User: The target is ribosomal protein L7Ae from Alicyclobacillus: MPDAAAVLSLLGMARRARAAIDGQDRILAAISSGQAKLVIVAFDSGLNGRKKMFDKTSYYHVPIVEFGDKAELGKAIGRKEAAAIAIVEDGFANKLRSRIGETLGGGAFDENSSV

The starting antibody Fv, numbered sequentially along each chain: VH: EVQLVESGGGLVQPGGSLRLSCATSGFTFSDYEMSWVRQPPGKALEWLGFITSKSLGETTEYSASVKGRFSISRDNSQSILYLQMNTLRAEDSATYYCARSEIDNFGMDYWGQGTSVTVSS VL: DIVMTQSPSSLAVSAGEKVTMSCKSSQSLYFSSKKKNFLAWYQQKPGQSPKLLIYWASTRASGVPDRFTGSGSGTDFTLTINGVQAEDLAVYYCKQDYELPTFGGGTKLELK

Here is the predicted structure of the unmutated complex.
Amino acid sequence: MPDAAAVLSLLGMARRARAAIDGQDRILAAISSGQAKLVIVAFDSGLNGRKKMFDKTSYYHVPIVEFGDKAELGKAIGRKEAAAIAIVEDGFANKLRSRIGETLGGGAFDENSSV
Amino acid sequence: EVQLVESGGGLVQPGGSLRLSCATSGFTFSDYEMSWVRQPPGKALEWLGFITSKSLGETTEYSASVKGRFSISRDNSQSILYLQMNTLRAEDSATYYCARSEIDNFGMDYWGQGTSVTVSS
Amino acid sequence: DIVMTQSPSSLAVSAGEKVTMSCKSSQSLYFSSKKKNFLAWYQQKPGQSPKLLIYWASTRASGVPDRFTGSGSGTDFTLTINGVQAEDLAVYYCKQDYELPTFGGGTKLELK
Repeated sequence: MPDAAAVLSLLGMARRARAAIDGQDRILAAISSGQAKLVIVAFDSGLNGRKKMFDKTSYYHVPIVEFGDKAELGKAIGRKEAAAIAIVEDGFANKLRSRIGETLGGGAFDENSSV
Repeated sequence: EVQLVESGGGLVQPGGSLRLSCATSGFTFSDYEMSWVRQPPGKALEWLGFITSKSLGETTEYSASVKGRFSISRDNSQSILYLQMNTLRAEDSATYYCARSEIDNFGMDYWGQGTSVTVSS
Repeated sequence: DIVMTQSPSSLAVSAGEKVTMSCKSSQSLYFSSKKKNFLAWYQQKPGQSPKLLIYWASTRASGVPDRFTGSGSGTDFTLTINGVQAEDLAVYYCKQDYELPTFGGGTKLELK
């Protein structure tokens, strides 16, 4: 089984490299500008914020996945909590999509994936 | 003049614990990622872990060889980096270095002189 | 973890010769958003701490003589010393920073 801790560690590495963005307004702007390559949403994120993320990513064709809770995501990127994270670097986005897909057995964020 | 000075090394029995310190001066410590690196006698360098800058949240990551046994912390007010080593094994015997990483390129541009740790019965 | 493989493990040369050594990574070190390879080279002389020589695969650190040249991209990297001097006797390590940092096994340079 893929290790969920490996996903959180990779998020921390993305943050170290300044390739991970948190904060609703910053994430929505990154989606609209084409900078966001993947959006990760905590399973306990608020319903309105979650809907905005799914609607915006759907409109701009940005992959989105649910993973972890707010506390786990926050800790991985040096925050108390984070309801969502945007990845703005292709290499990290691709690795995270692959590892999250293995951990969750696939999902909604890549219906055409041949993983 | 940037300086890093490790201390706290010594002889310890297997299963024991040891805390290393890295006293720093000559730079704004809280702005920099700091790492611990070890080198067994006659062997290659091994990265052990880092702790990020204050602005990046002082998050830590570890190599698989020490994860769960070692922990890194920093005291930004005193400009001191720490390595807490628990459940020590003979293969942890090495010279331990602290190093500063450059912000954008992660090159370790300043290193301490090293402190020796020997784990032996 | 990204595995870094250095070759040769050691070599001996005469002063003034050109030396090349290899560092290969188990996956690409190219960071597309930054357009840089996160590969660094370090020099460790006998009895001393390591010293940074090269970062971003090919950029010399401050104070490093221009006889030291880094090259390569992706998974294949080379350190070249053009005109080896006695003071260059050391072990040379590559290190990647694409994700969890890892060092190569080192290349020991000896003078004949």

Model: Every structure here is computed, and every verdict on binding comes from those structures rather than from measurement.

User: Is phenylalanine in place of light Leu100 a predicted gain or loss for binding?

Model: Seemingly neither, so the starting design remains the current lead. Leu100, in CDR-L3, rests against target Met13. Phenylalanine keeps that contact and also reaches target Ser9, suggesting room for a larger hydrophobic group but no reward for it.

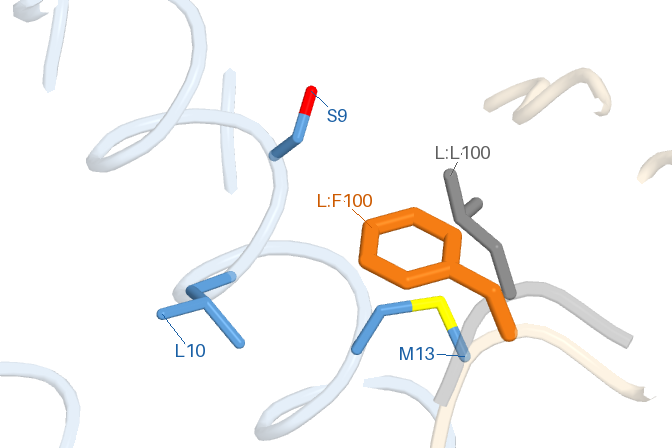
Phenylalanine in place of light Leu100 near target Ser9, Leu10 and Met13, with the old side chain gray, the new orange and the target blue. The close-ups each come from a single predicted structure, whose polar contacts are dashed; a bond that most other predictions lack is treated as absent in the text.

User: Take serine in place of heavy Asp104 and tryptophan in place of light Asp97. Which is predicted to bind more tightly, this design or the current lead?

Model: The current lead, by far. Heavy Asp104 forms a salt bridge with target Arg18, and light Asp97 another with target Arg16. Without them, no reliable pose emerges. Removing acids that face arginines is a plausible cause, though neither edit is isolated.

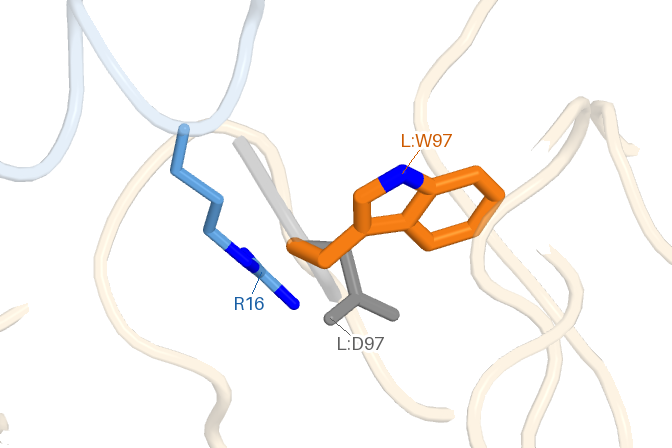
Tryptophan in place of light Asp97, overlaid on the earlier pose beside target Arg16.

User: Is binding expected to be better with glutamine in place of heavy Phe106?

Model: No, much worse. This CDR-H3 ring lies against target Arg16 and Ala17, and with glutamine the model cannot place the antibody confidently. A flexible polar side chain probably cannot replace that broad, flat surface.

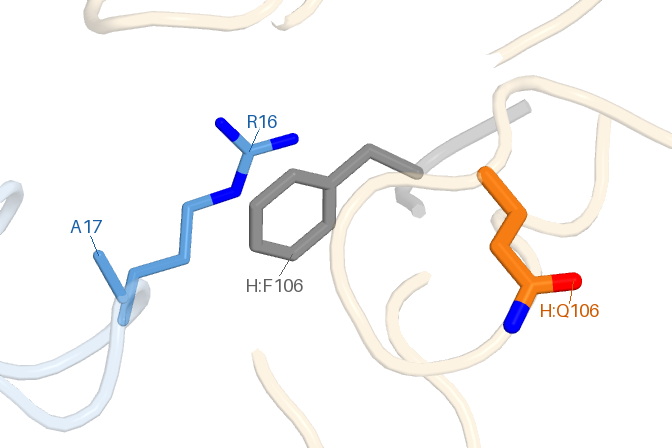
Glutamine in place of heavy Phe106, overlaid on the earlier pose beside target Arg16 and Ala17.

User: Do glutamate in place of heavy Ile103 and leucine in place of light Glu99 leave predicted binding unchanged?

Model: No, it goes up, and this design becomes the current lead. Heavy 103 only grazes target Arg18 either way. Light 99 trades a salt bridge with target Lys95 for packing against Lys95 and Phe92. Light Tyr98 also settles against target Glu89 and Phe92, though light Lys34 loses its hydrogen bond to target Ala17's backbone. Covering a hydrophobic patch may outweigh the lost charge pair, but the edits cannot be credited separately.

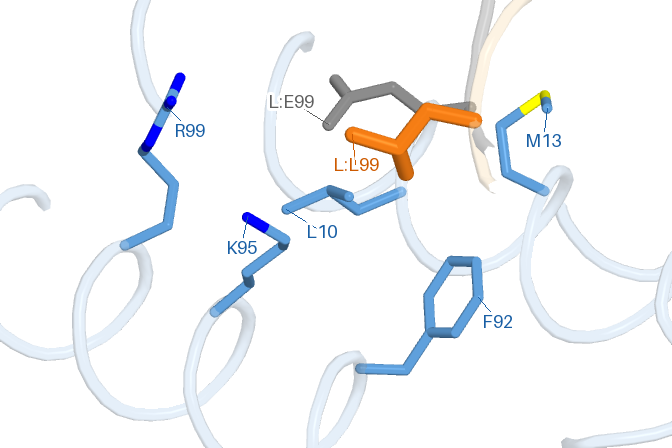
Leucine in place of light Glu99, with target Leu10, Met13, Phe92, Lys95 and Arg99.

User: Which way should affinity shift with lysine in place of heavy Phe106 and aspartate in place of light Tyr98?

Model: Likely far downward, with no trustworthy pose. Phe106's ring no longer covers target Arg16 and Ala17, and Tyr98's packing and hydrogen bond to target Glu89 go too. Each new charge would face a like charge, so either edit could be responsible.

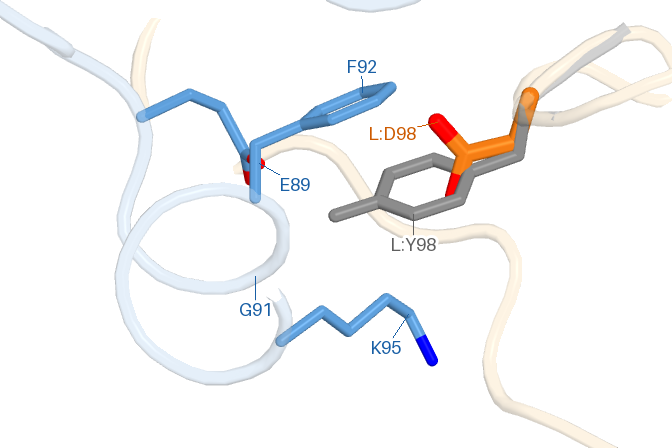
Aspartate in place of light Tyr98, overlaid on the earlier pose near target Glu89, Gly91, Phe92 and Lys95.

User: Does lysine in place of light Ser32 strengthen or weaken the modelled complex?

Model: Neither, and the current lead stays. This CDR-L1 serine hydrogen-bonds to target Glu89 and the backbone of Asp90. Lysine only brushes them, and light Tyr98 loses its packing. Attraction to the two acids may compensate, but the serine's bonds appear dispensable here.

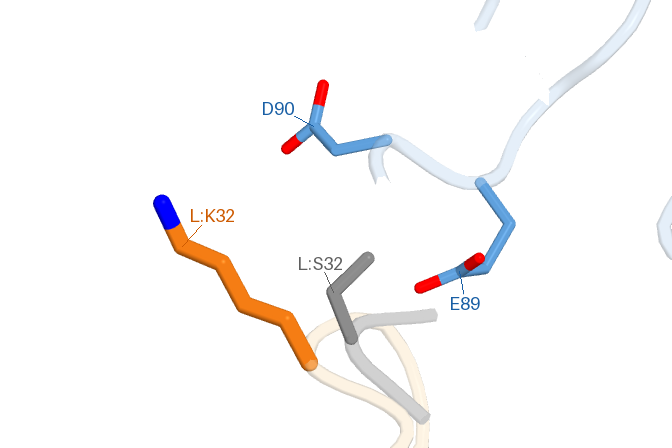
Lysine in place of light Ser32 beside target Glu89 and Asp90.

User: Are aspartate in place of heavy Leu56 and threonine in place of light Ser32 a predicted gain or loss?

Model: Seemingly a loss. Heavy 56, in CDR-H2, swaps packing against target Arg18 for a salt bridge with it. Threonine keeps the hydrogen bonds to target Glu89 but not the one to Asp90's backbone, and light Tyr98 loses its hold on target Glu89 and Phe92. The new salt bridge apparently does not cover those losses.

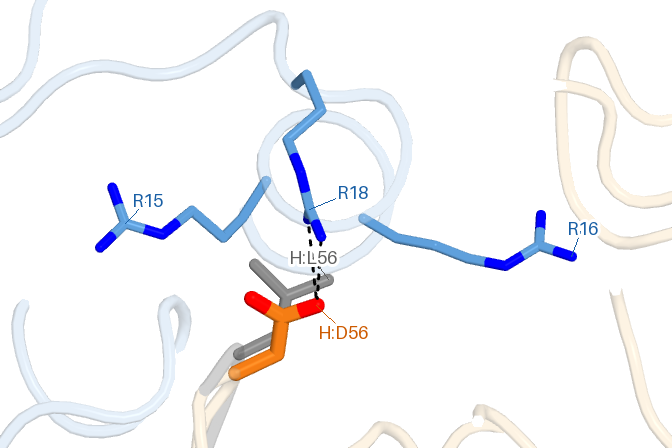
Aspartate in place of heavy Leu56 near target Arg15, Arg16 and Arg18.

User: Which is predicted to bind more tightly, the current lead or the design with leucine in place of light Phe31?

Model: The leucine design, which becomes the current lead. Phe31 touches target Ala17, Glu89 and Phe92, while leucine keeps only Glu89. Elsewhere, light Phe38 meets target Ala17 as heavy Phe106 leaves it, heavy Asp104 pairs with target Arg18, and heavy Leu56 moves from target Arg18 to Arg15. The smaller side chain may let the surrounding loops sit better.

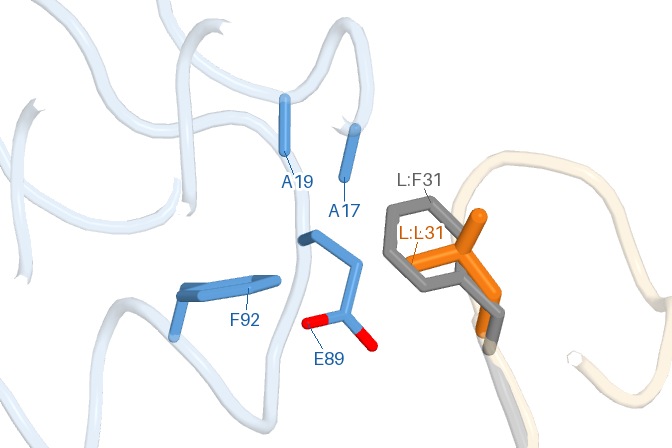
Leucine in place of light Phe31 among target Ala17, Ala19, Glu89 and Phe92.

User: Is binding expected to be better with glutamine in place of light Pro101?

Model: No, much worse. Either residue hardly contacts target Arg16, so the effect looks indirect. Heavy Phe50 loses target Met13, light Phe38 loses target Ala17, and light Lys34 comes close to the like charge of target Arg18. Proline may help shape CDR-L3 in this design.

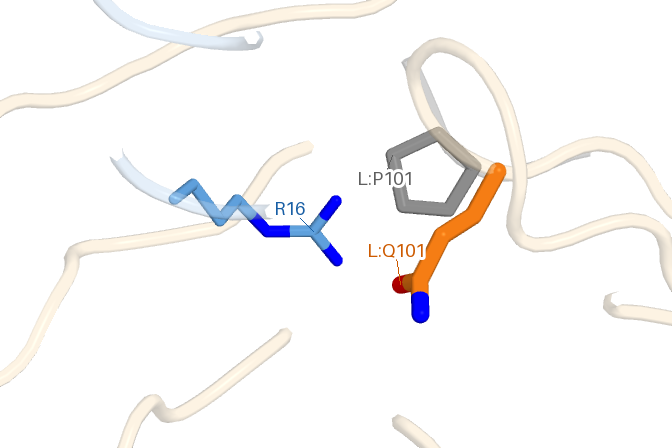
Glutamine in place of light Pro101 near target Arg16.

User: Do tryptophan in place of heavy Phe50, aspartate in place of heavy Glu102 and glutamine in place of light Pro101 leave predicted binding unchanged?

Model: No, it goes up, and all three carry forward in the current lead. Trp50 covers target Met13 and Arg16, as phenylalanine did. Heavy 102 has no stable target contact before or after, and light 101 still just skims Arg16. Heavy Thr52 gains packing on target Arg16 and heavy Phe106 on target Ala17 and Arg18, while heavy Asp104's salt bridge goes. The larger ring may secure the Met13 contact lost with glutamine alone, but that is an inference. Glutamine's effect evidently depends on its company.

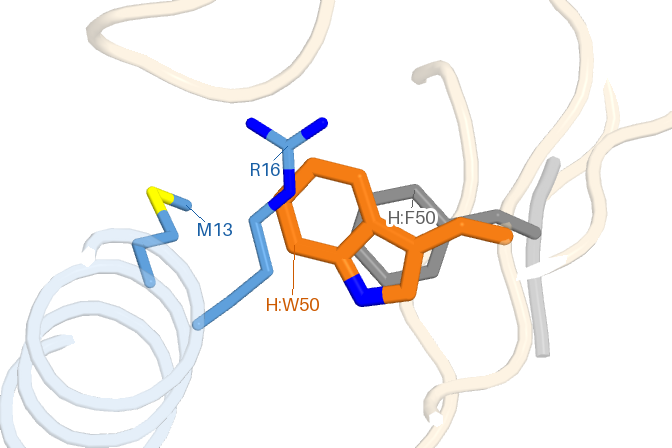
Tryptophan in place of heavy Phe50 beside target Met13 and Arg16.

User: Which way should affinity shift with alanine in place of heavy Leu56 and isoleucine in place of both light Leu31 and light Leu100?

Model: Likely far downward. Alanine gives up packing on target Arg15 and only grazes Ile77 and Gly78. Ile31 loosens the contact with target Glu89, while Ile100 still meets target Met13. Heavy Thr52 and Phe106 also lose arginine contacts. Poorer packing is a plausible cause, with no single edit to blame.

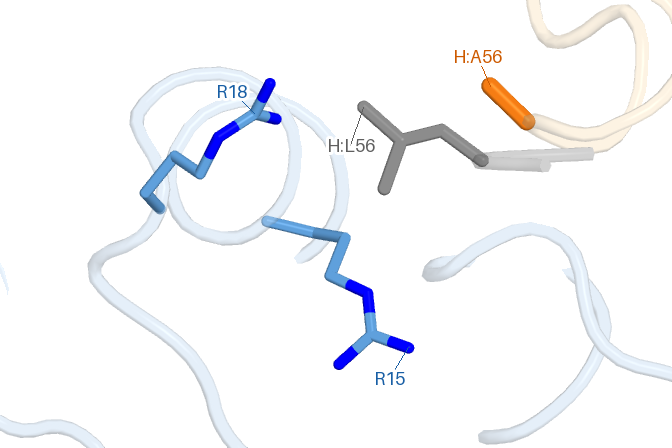
Alanine in place of heavy Leu56 near target Arg15 and Arg18.

User: Do alanine in place of light Leu31 and tyrosine in place of light Phe38 strengthen or weaken the modelled complex?

Model: They weaken it greatly. Alanine scarcely reaches target Glu89, and tyrosine loses Phe38's faint contact with target Arg16 and Ala17. The heavy chain also sheds packing on target Arg15, Arg16 and Arg18. Alanine may be too small, or the added hydroxyl may fit poorly.

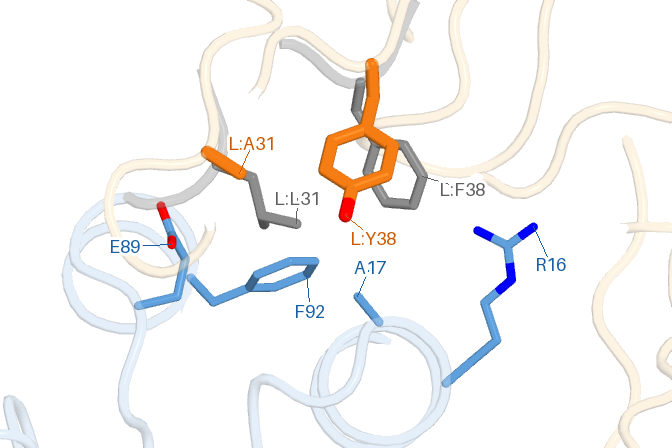
Alanine in place of light Leu31 and tyrosine in place of light Phe38, with target Arg16, Ala17, Glu89 and Phe92.

User: Is glutamate in place of light Tyr98 a predicted gain or loss?

Model: Seemingly a large loss. Glutamate abandons tyrosine's contacts with target Glu89 and Phe92 for a salt bridge with target Lys95. The pose shifts, and heavy Trp50 and Leu56 come off target Met13 and Arg15. Tyrosine probably helps orient the antibody, and an acid is a poor neighbor for Glu89.

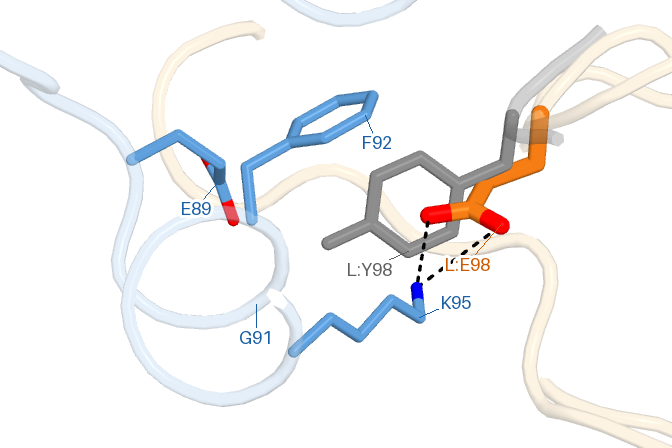
Glutamate in place of light Tyr98 near target Glu89, Gly91, Phe92 and Lys95.

User: Take glutamate in place of heavy Trp50 and arginine in place of light Tyr30. Which is predicted to bind more tightly, this design or the current lead?

Model: The current lead, by a wide margin, and the new design has no dependable pose. Trp50 covers target Met13 and Arg16, whereas Tyr30 only brushes target Glu89. Losing the tryptophan's hydrophobic surface seems the likelier cause, though it is not isolated.

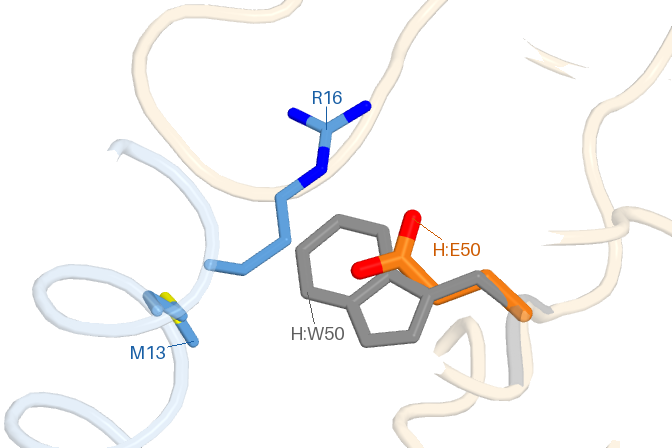
Glutamate in place of heavy Trp50, overlaid on the earlier pose beside target Met13 and Arg16.

User: Is binding expected to be better with leucine in place of light Lys34?

Model: No, far worse, with no convincing pose. In the current lead this CDR-L1 lysine makes only glancing contact with target Ala17, so the contacts do not explain the result.

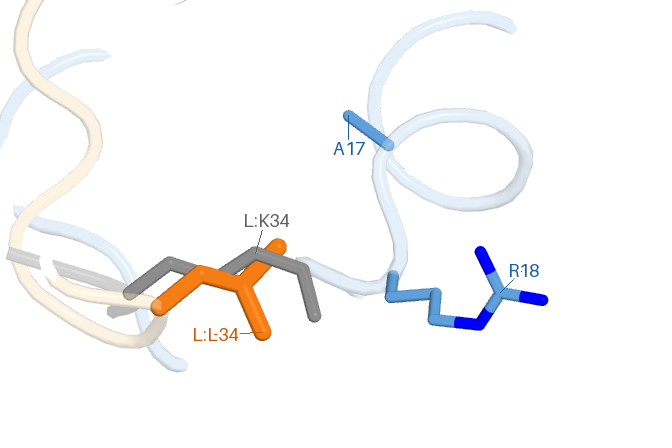
Leucine in place of light Lys34, overlaid on the earlier pose near target Ala17 and Arg18.

User: Do glutamine in place of heavy Glu103, tyrosine in place of heavy Phe106 and arginine in place of light Tyr98 leave predicted binding unchanged?

Model: No, it drops sharply. Heavy 103 keeps its backbone hydrogen bond to target Arg18. Tyr106 gains a hydrogen bond to target Arg16's backbone but stops packing on Ala17 and Arg18. Arg98 forms a salt bridge with target Glu89 and still touches Phe92, while light Ser32 loses its bonds to target Asp90. The new polar contacts apparently fail to compensate, and no edit is isolated.

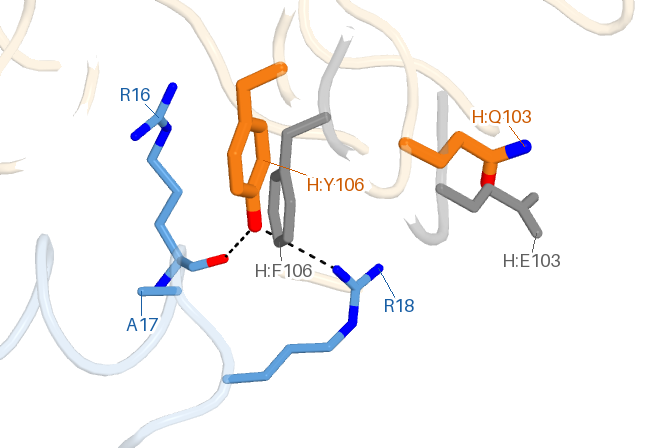
Tyrosine in place of heavy Phe106 and glutamine in place of heavy Glu103, with target Arg16, Ala17 and Arg18.

User: Which way should affinity shift with proline in place of light Phe38?

Model: Likely downward. Phe38's slight contact with target Arg16 and Ala17 disappears, and heavy Glu103 and Phe106 both lose target Arg18. The ring may support neighboring CDR-H3.

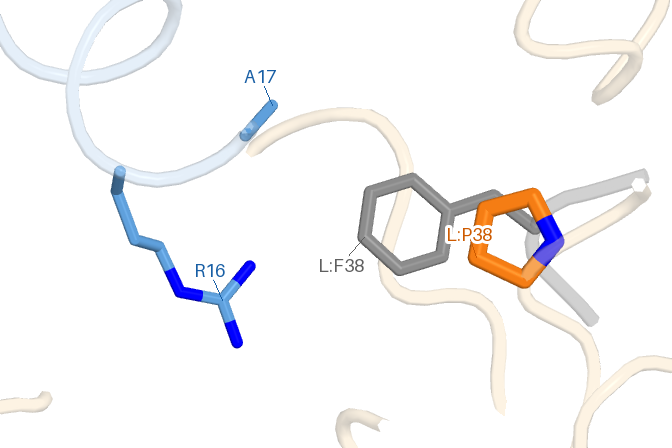
Proline in place of light Phe38 near target Arg16 and Ala17.

User: Which design is best overall, and what does this target want?

Model: The best carries heavy Trp50, Asp102 and Glu103 with light Leu31, Leu99 and Gln101. It has a confidently modelled interface and is predicted to bind far better than the start: VH: EVQLVESGGGLVQPGGSLRLSCATSGFTFSDYEMSWVRQPPGKALEWLGWITSKSLGETTEYSASVKGRFSISRDNSQSILYLQMNTLRAEDSATYYCARSDEDNFGMDYWGQGTSVTVSS VL: DIVMTQSPSSLAVSAGEKVTMSCKSSQSLYLSSKKKNFLAWYQQKPGQSPKLLIYWASTRASGVPDRFTGSGSGTDFTLTINGVQAEDLAVYYCKQDYLLQTFGGGTKLELK

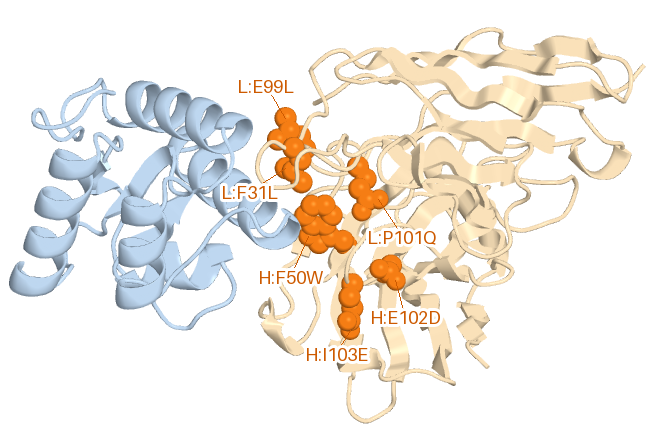
The final complex, with the target pale blue, the binder pale orange and side chains that differ from the start as orange spheres.

The predictions favor surrounding target Arg16 with acids at heavy 33 and light 97 and rings at heavy 50 and 106, with tryptophan and phenylalanine there in the best design. They favor hydrophobic cover for target Met13 and Phe92, from leucine at light 99 and leucine or phenylalanine at light 100. Beside target Glu89, they prefer tyrosine at light 98 and a mid-sized leucine at light 31, while light 32 accepts serine or lysine. Heavy Leu56 supplies packing against target Arg15.

They disfavor replacing the interface rings with polar or charged side chains, and a new salt bridge does not reliably repay lost packing. Light Lys34 and Phe38 are best kept despite their slight contacts, and glutamine at light 101 is favored only alongside the heavy-chain edits that accompany it.